# Redesigning a nanobody against L-rhamnose mutarotase

The target, L-rhamnose mutarotase from Eubacteriales: MKRTGIYFEVRENKREAYIQAHENIWPEMREVLNEAGIRNYSIWNLGRKLFAYYETDDEERMQAVLDSSKVYADWRERMEEFVYIEETAGRKEWPMELVFFNQGEEKEVL

The starting nanobody: QVQLQESGGGLVQPGGSLRLSCAASGRISDNADMGWFRQAPGKGREFVASIRLRTGRTDYTDSVKGRFTISRDNAKNTMYLQMNNLKPEDTATYYCARIGHMFWGRSEEGVTHWGQGTQVTVSS

Here is the predicted structure of the unmutated complex.
Amino acid sequence: MKRTGIYFEVRENKREAYIQAHENIWPEMREVLNEAGIRNYSIWNLGRKLFAYYETDDEERMQAVLDSSKVYADWRERMEEFVYIEETAGRKEWPMELVFFNQGEEKEVL
Amino acid sequence: QVQLQESGGGLVQPGGSLRLSCAASGRISDNADMGWFRQAPGKGREFVASIRLRTGRTDYTDSVKGRFTISRDNAKNTMYLQMNNLKPEDTATYYCARIGHMFWGRSEEGVTHWGQGTQVTVSS
């Protein structure tokens, strides 16, 4: 199980549209995420800041599924309207270090 | 499995130019990104430039903007880095990279395949 955290930013004045786009995510895009084995995928927002988290246990499968998906390609292209793609340090994203993880007990409380 | 092979490195005087090439041995999806990273002796690997294969959109680290140009030739399955006005601080091993999905193309953590590297030395 690989756990991935990424910090990135939404474009100026695109926060609400970004949130709405995910609230209305294409059903086909959900299917692609599931087929790729991307689990517990969440995106968190504070102002212009975005924090994504997801889990994978087969990186090669994930890459292969996304490589062949027109739905994913179209969705990624759509997201460029909302996500900041230019920045001062030559970075558009910051991989985050996982500092702490508690698996928790299997209590089914979610 | 994709294999990446760089070429075109060498010794050049300050102010000179080099063109690096990266040939891919396997199919690379248009959904993927390709890029260049570099590593100076005793330092970590750092992002230089990337190109989104689907759209041709490019990205550069600040220290190379205006001097380096990334491009690709789909017919030859080859990516290029044109390096102009080279400086001693550009001295490094340059690596071609295939950048995987779920990343926007700047961190080495997102790289799925690396080339072997080609040395660029800028010195008189």

The site spans target helices carrying D67, R76, E77 and E80, a largely hydrophobic cluster of I38, Y41, Y54, M62 and L66, and a loop running through E93 and P95. Numbering is sequential along each chain, without an antibody scheme, and residues belong to the binder unless assigned to the target.

All structures and binding outcomes here are computed, not measured. Each candidate is built on and compared with the reference, the best design so far, and its replacements carry forward only if it becomes the new reference.

## R52K and M102I

R52 in CDR2 forms a salt bridge with target E80, while M102 in CDR3 sits in the hydrophobic cluster. What happens with lysine and isoleucine?

Prediction: The pair is predicted to be tolerated, and the reference stands. K52 touches target E80 without the salt bridge, and the shorter I102 reaches only target L66. The contacts do not explain why this costs so little.

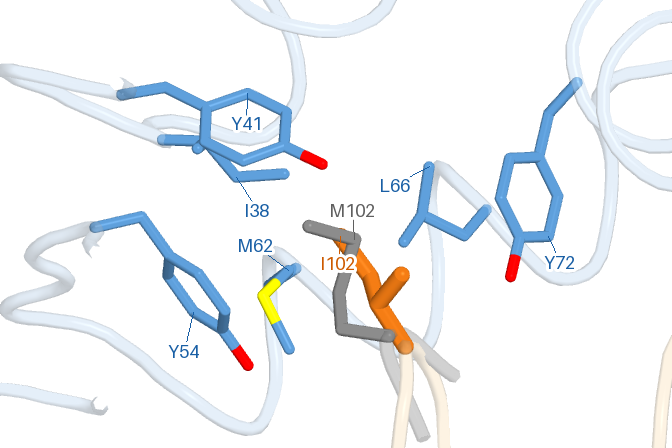
M102I, with the old side chain gray, the new one orange, and target residues including I38, Y41, Y54 and L66 blue. Here and below, any dashes link polar atoms that lie close in one sampled model; the text goes by what most predictions agree on, which may be fewer bonds.

## R54K and R106M

R54 in CDR2 pairs with target D74 and E77. R106 in CDR3 pairs with target E87 but lies near target K92. How do lysine and methionine compare?

Prediction: This candidate is expected to be a stronger binder and becomes the reference. K54 keeps the bridge to target D74, while M106 rests against target R91 and K92 and makes a backbone hydrogen bond to target E93. Relief of charge repulsion at 106 may contribute.

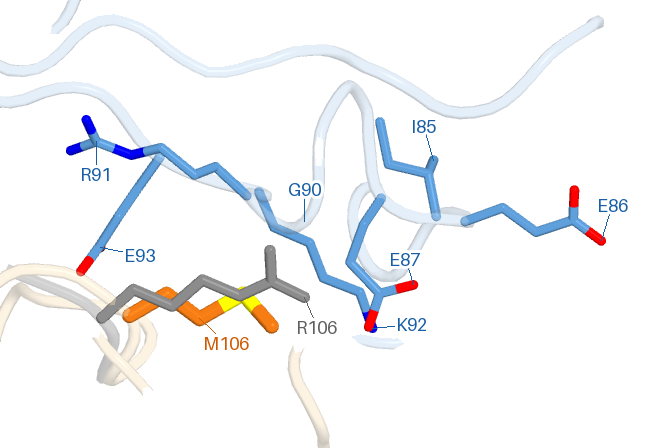
R106M beside target E87, R91, K92 and E93.

## K54D and R57K

In CDR2, K54 contacts target A73 and D74, and R57 contacts target E80 and Y84. What follows from aspartate at 54 and lysine at 57?

Prediction: The modelled interaction gets weaker. K57 still pairs with target E80, but D54 finds no lasting partner. A negative charge probably suits this acidic stretch poorly, though neither replacement is tested alone.

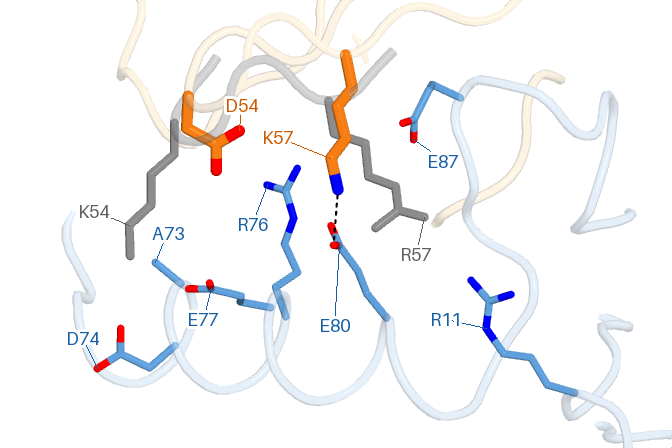
R57K and K54D near target D74, E77 and E80.

## D59T and F103P

D59 in CDR2 bonds to target Y84 and K92. F103 in CDR3 lies against target I6, E93 and P95. How do threonine and proline fare?

Prediction: Predicted binding is reduced. T59 touches target E87 instead, and P103 meets target T4 and I6 but lacks the former backbone hydrogen bond to target R76. Lost polar contacts or a stiffened loop could be responsible.

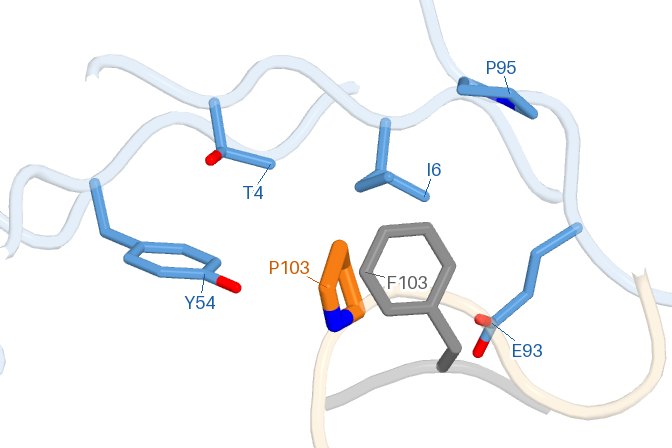
F103P among target T4, I6, E93 and P95.

## T55F and F103Y

T55 in CDR2 grazes target E77, and F103 contacts target I6, E93 and P95. What comes of adding a ring at 55 and a hydroxyl at 103?

Prediction: The result is a predicted loss. F55 leans on target E77, but Y103 retains only target P95. The hydroxyl may be hard to accommodate in the ring's original position.

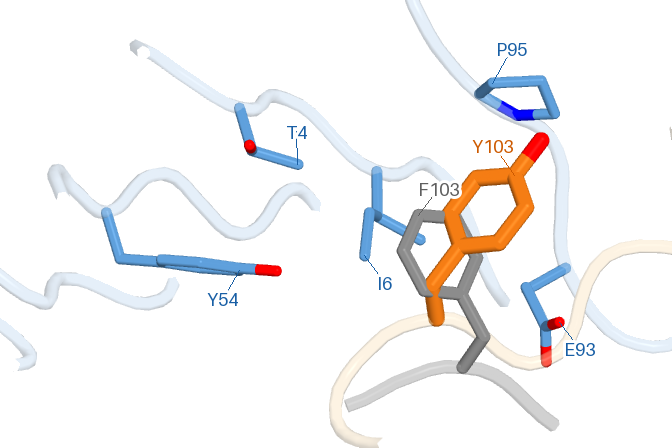
F103Y with target I6, E93 and P95.

## K54R and H101S

K54 pairs with target D74, while H101 in CDR3 nestles among target Q63, L66, D67 and Y72. What if 54 returns to arginine and 101 becomes serine?

Prediction: This candidate is expected to be a weaker binder. R54 regains target E77 but approaches the positive target K70. S101 still hydrogen bonds to target D67, yet no longer packs against it or target Q63, suggesting that histidine's bulk is useful.

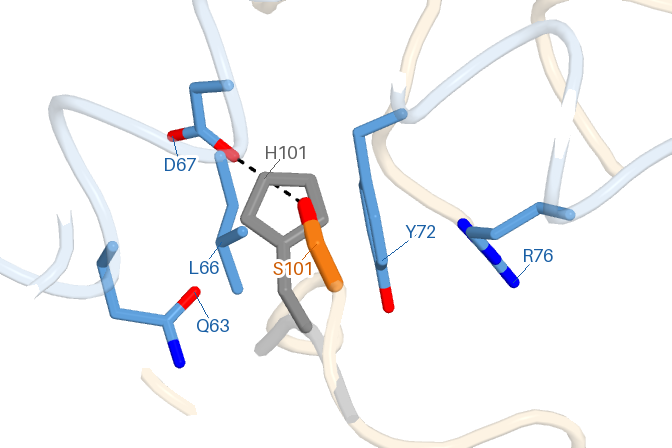
H101S amid target Q63, L66, D67 and Y72.

## N31A and T112S

N31 in CDR1 hydrogen bonds to the target backbone at L66, D67 and S69. T112 in CDR3 touches target Q63. What does trimming both side chains do?

Prediction: It is predicted to be damaging. A31 lies against target Y72 and A73, and S112 scarcely reaches target Q63. Losing the amide's hydrogen bonds is the likelier cause.

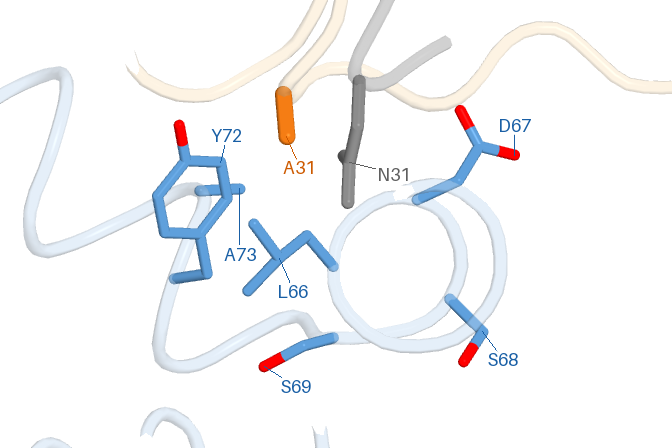
N31A near target L66, D67, S69, Y72 and A73.

## G100Y and F103N

G100 in CDR3 skims target Q63, and F103 rests on target I6, E93 and P95. How does the loop respond to tyrosine and asparagine?

Prediction: There is a large predicted loss, and the nanobody cannot be placed reliably. Crowding at 100 is plausible, but there are no dependable contacts to confirm it.

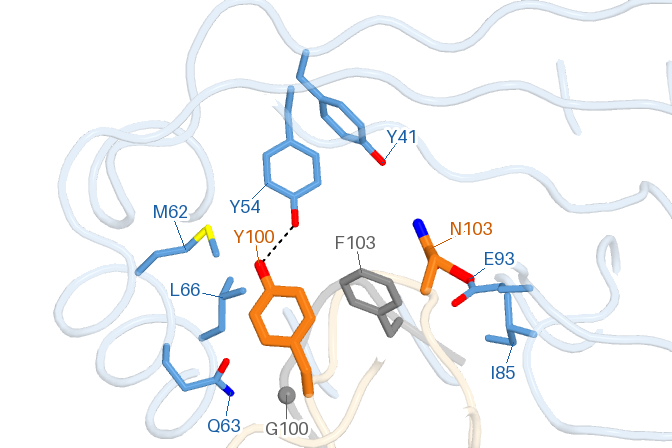
F103N and G100Y with target Y54, Q63 and E93.

## N31R and G105K

N31 bonds to the target backbone around D67, and the backbone of G105 in CDR3 bonds to target E93. What do long, positive side chains do here?

Prediction: Predicted binding is greatly reduced, with no trustworthy arrangement of the complex. Arginine may be too long for the asparagine's bonds, and lysine may distort CDR3.

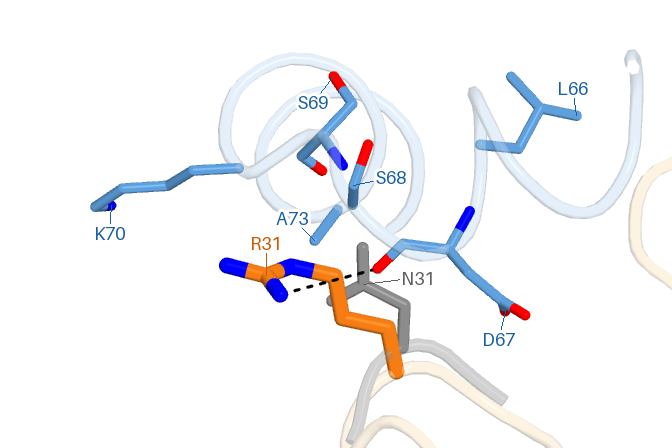
N31R with target L66, D67, S69 and K70.

## D59F and R98Y

D59 forms a salt bridge with target K92, as R98 in CDR3 does with target D67. What happens when both become aromatic?

Prediction: Predicted binding is about unchanged, so the reference stays. F59 settles against target I85 and E86, while Y98 only brushes target D67. The new packing may offset the lost bridges.

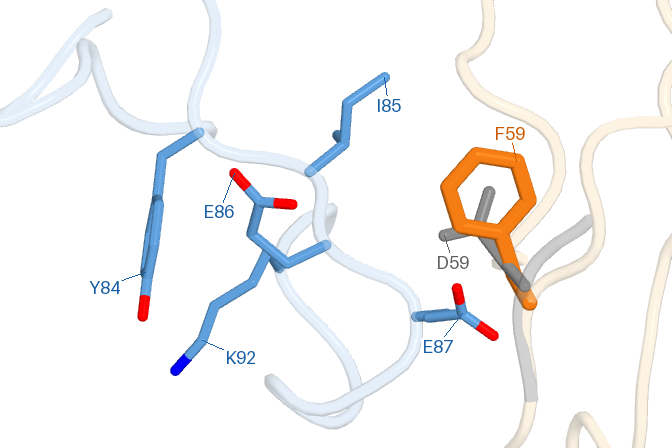
D59F beside target I85, E86 and K92.

## D59R and T112I

D59 contacts target Y84 and K92, and T112 touches target Q63. What is the effect of reversing the charge at 59 and placing isoleucine at 112?

Prediction: The pair is predicted to be advantageous and enters the reference. R59 bridges to target E80 and touches target I85, while I112 stays against target Q63. R52 and R57 gain bridges to target E77, although D33 and K54 lose theirs to target R76 and D74. A more positive CDR2 plausibly matches the acidic helix better.

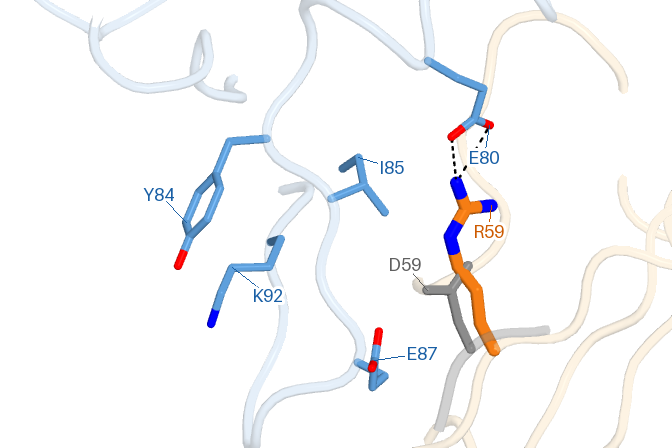
D59R near target E80, Y84, I85 and K92.

## R52E and F103D

R52 now pairs with target E77 and E80, and F103 touches target T4, I6 and E93. How do acids fare at these positions?

Prediction: The modelled interaction gets much weaker. E52 pairs with target R76 but sits near target E80, while D103 hydrogen bonds to target Y54 but approaches target E59. Repulsion between acids probably outweighs the new bonds.

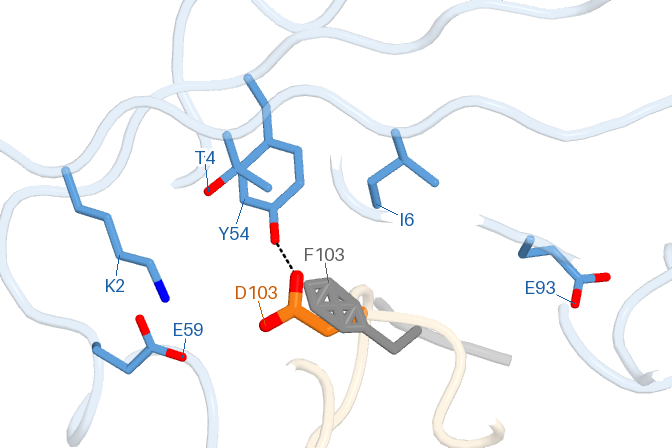
F103D among target I6, Y54, E59 and E93.

## R52G and G100N

R52 engages target R76, E77 and E80, whereas G100 hardly meets target Q63. What if the first loses its side chain and the second gains one?

Prediction: This candidate is expected to be a far weaker binder, and its placement is uncertain. Lost salt bridges, a strained CDR3 or both could account for that.

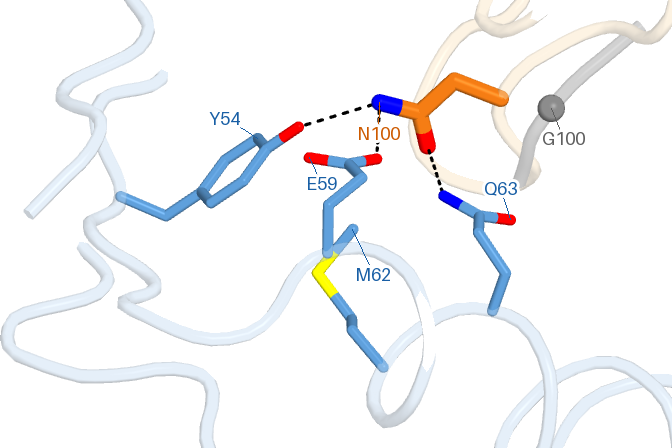
G100N with target E59, M62 and Q63.

## F103H and S107M

F103 contacts target T4, I6 and E93. S107, also in CDR3, hydrogen bonds to target E93 and touches target P95. What do histidine and methionine bring?

Prediction: They bring a predicted gain, making this the reference. H103 has only glancing contacts, but M107 spreads across target I6, E93, W94 and P95, and W104 reaches target F8. Methionine seems to take over packing from position 103, though its effect is not isolated.

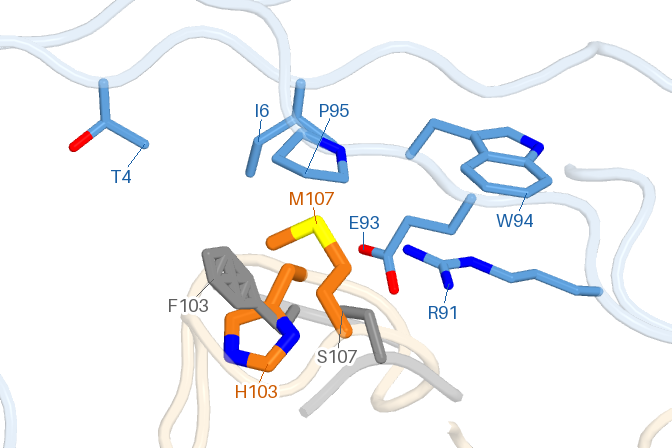
S107M and F103H beside target I6, E93, W94 and P95.

## G100P and G105S

G100 lies at the edge of target Q63, and G105 bonds through its backbone to target E93. What follows when proline and serine replace these glycines?

Prediction: Predicted binding is sharply reduced. Those contacts persist, but W104 loses target F8, and M106 loses target I85 and E93. The loop may depend on backbone angles that glycine adopts most easily.

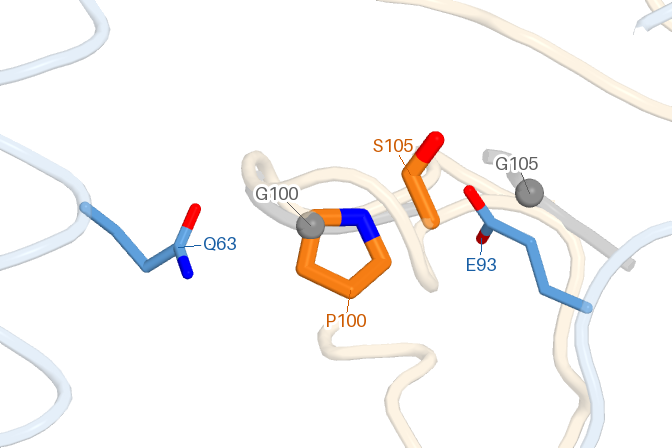
G105S and G100P with target Q63 and E93.

## N31R and M107N

N31 bonds to the target backbone around D67, while M107 covers target I6, E93, W94 and P95. How do arginine and asparagine compare?

Prediction: They are predicted to be severely damaging. R31 touches target S69, K70 and A73 without the backbone bonds. N107 hydrogen bonds to target E93 but leaves target I6 and W94. Each replacement probably removes a useful anchor.

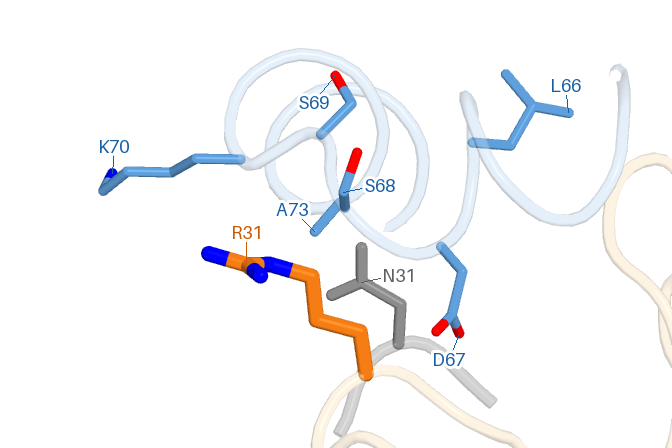
N31R near target D67, S69, K70 and A73.

## T58I and G100S

T58 in CDR2 and G100 make only marginal contact, with target E87 and Q63 respectively. What do isoleucine and serine change?

Prediction: The predicted loss is large. I58 has no consistent partner, while S100 gains hydrogen bonds to target E59 and Q63. The contacts do not explain the outcome, but every candidate replacing G100 fares much worse, which suggests a backbone requirement.

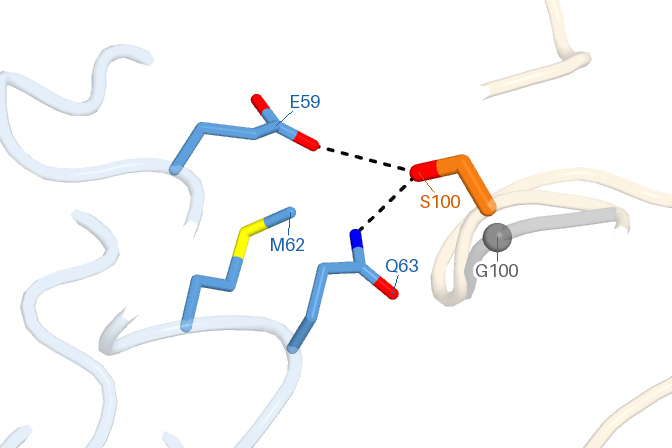
G100S beside target E59, M62 and Q63.

## R59L and E109R

R59 contacts target E80 and I85, and E109 in CDR3 rests on target P95. What happens with leucine and arginine?

Prediction: The modelled interaction gets far weaker. L59 touches target E86 and lacks the salt bridge, while R109 keeps target P95. Since uncharged phenylalanine is tolerated at 59 in an earlier candidate, the charge reversal at 109 may share the blame.

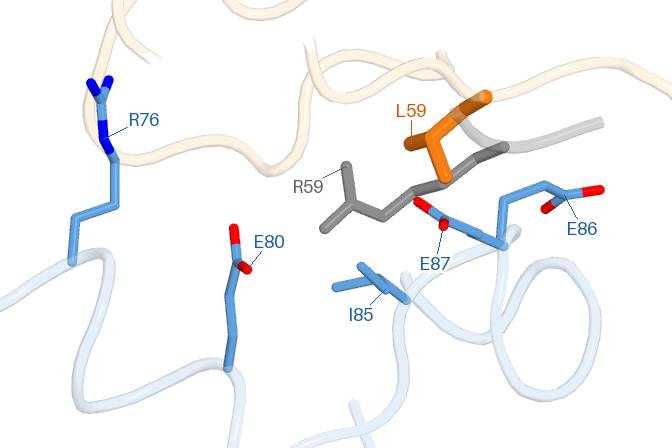
R59L near target E80, I85 and E86.

## M106R and M107T

M106 contacts target I85 and E93, and M107 spans target I6, E93, W94 and P95. How do arginine and threonine serve here?

Prediction: Predicted binding is reduced. R106 merely grazes target E87, T107 keeps only target P95, and W104 loses target M79 and V83. Thinner hydrophobic packing is the likely reason.

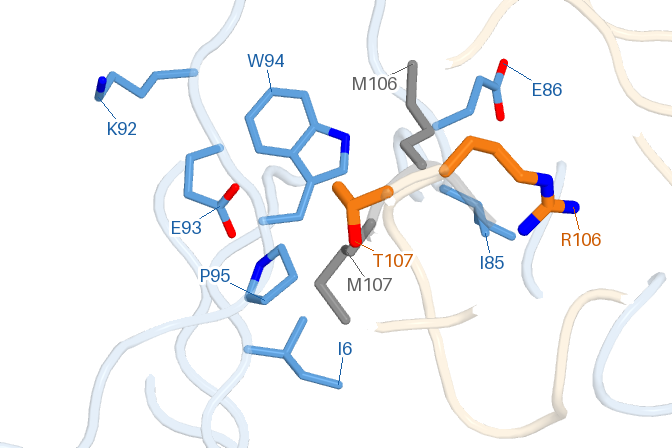
M107T and M106R with target I6, I85, W94 and P95.

## The design with R54K, D59R, F103H, R106M, S107M and T112I

The best design overall: QVQLQESGGGLVQPGGSLRLSCAASGRISDNADMGWFRQAPGKGREFVASIRLKTGRTRYTDSVKGRFTISRDNAKNTMYLQMNNLKPEDTATYYCARIGHMHWGMMEEGVIHWGQGTQVTVSS

It is expected to be a far stronger binder than the starting nanobody, and its interface is predicted with confidence.

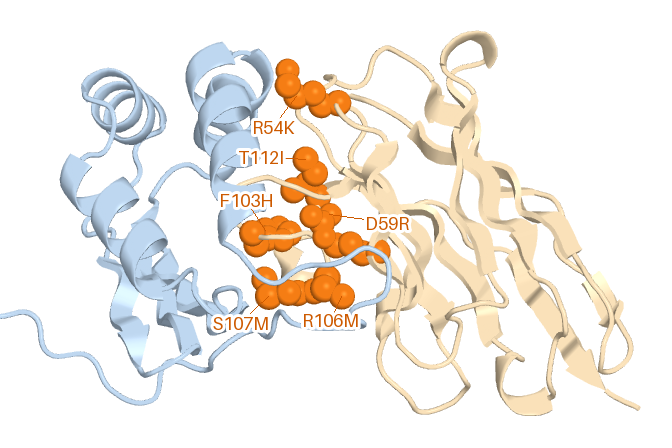
The final complex, with the target pale blue, the binder pale orange and side chains that differ from the start as orange spheres.

## What this target wants

The predictions favor a CDR3 that packs broadly: H101 against the target helices, M102 in the hydrophobic cluster, W104 across target F8, M79 and V83, and long, nonpolar side chains at 106 and 107. There is some latitude, since candidates with isoleucine at 102 or histidine at 103 hold up. They also favor asparagine at 31 for bonding to the target backbone, and positive side chains at 52, 57 and 59 facing target E77 and E80.

The predictions disfavor replacing G100 or G105, putting acids at 52, 54 or 103, and shrinking H101 or M107 to small polar residues. Because every candidate carries paired replacements, these preferences remain inferences, best supported where a pattern recurs, as at N31 and G100.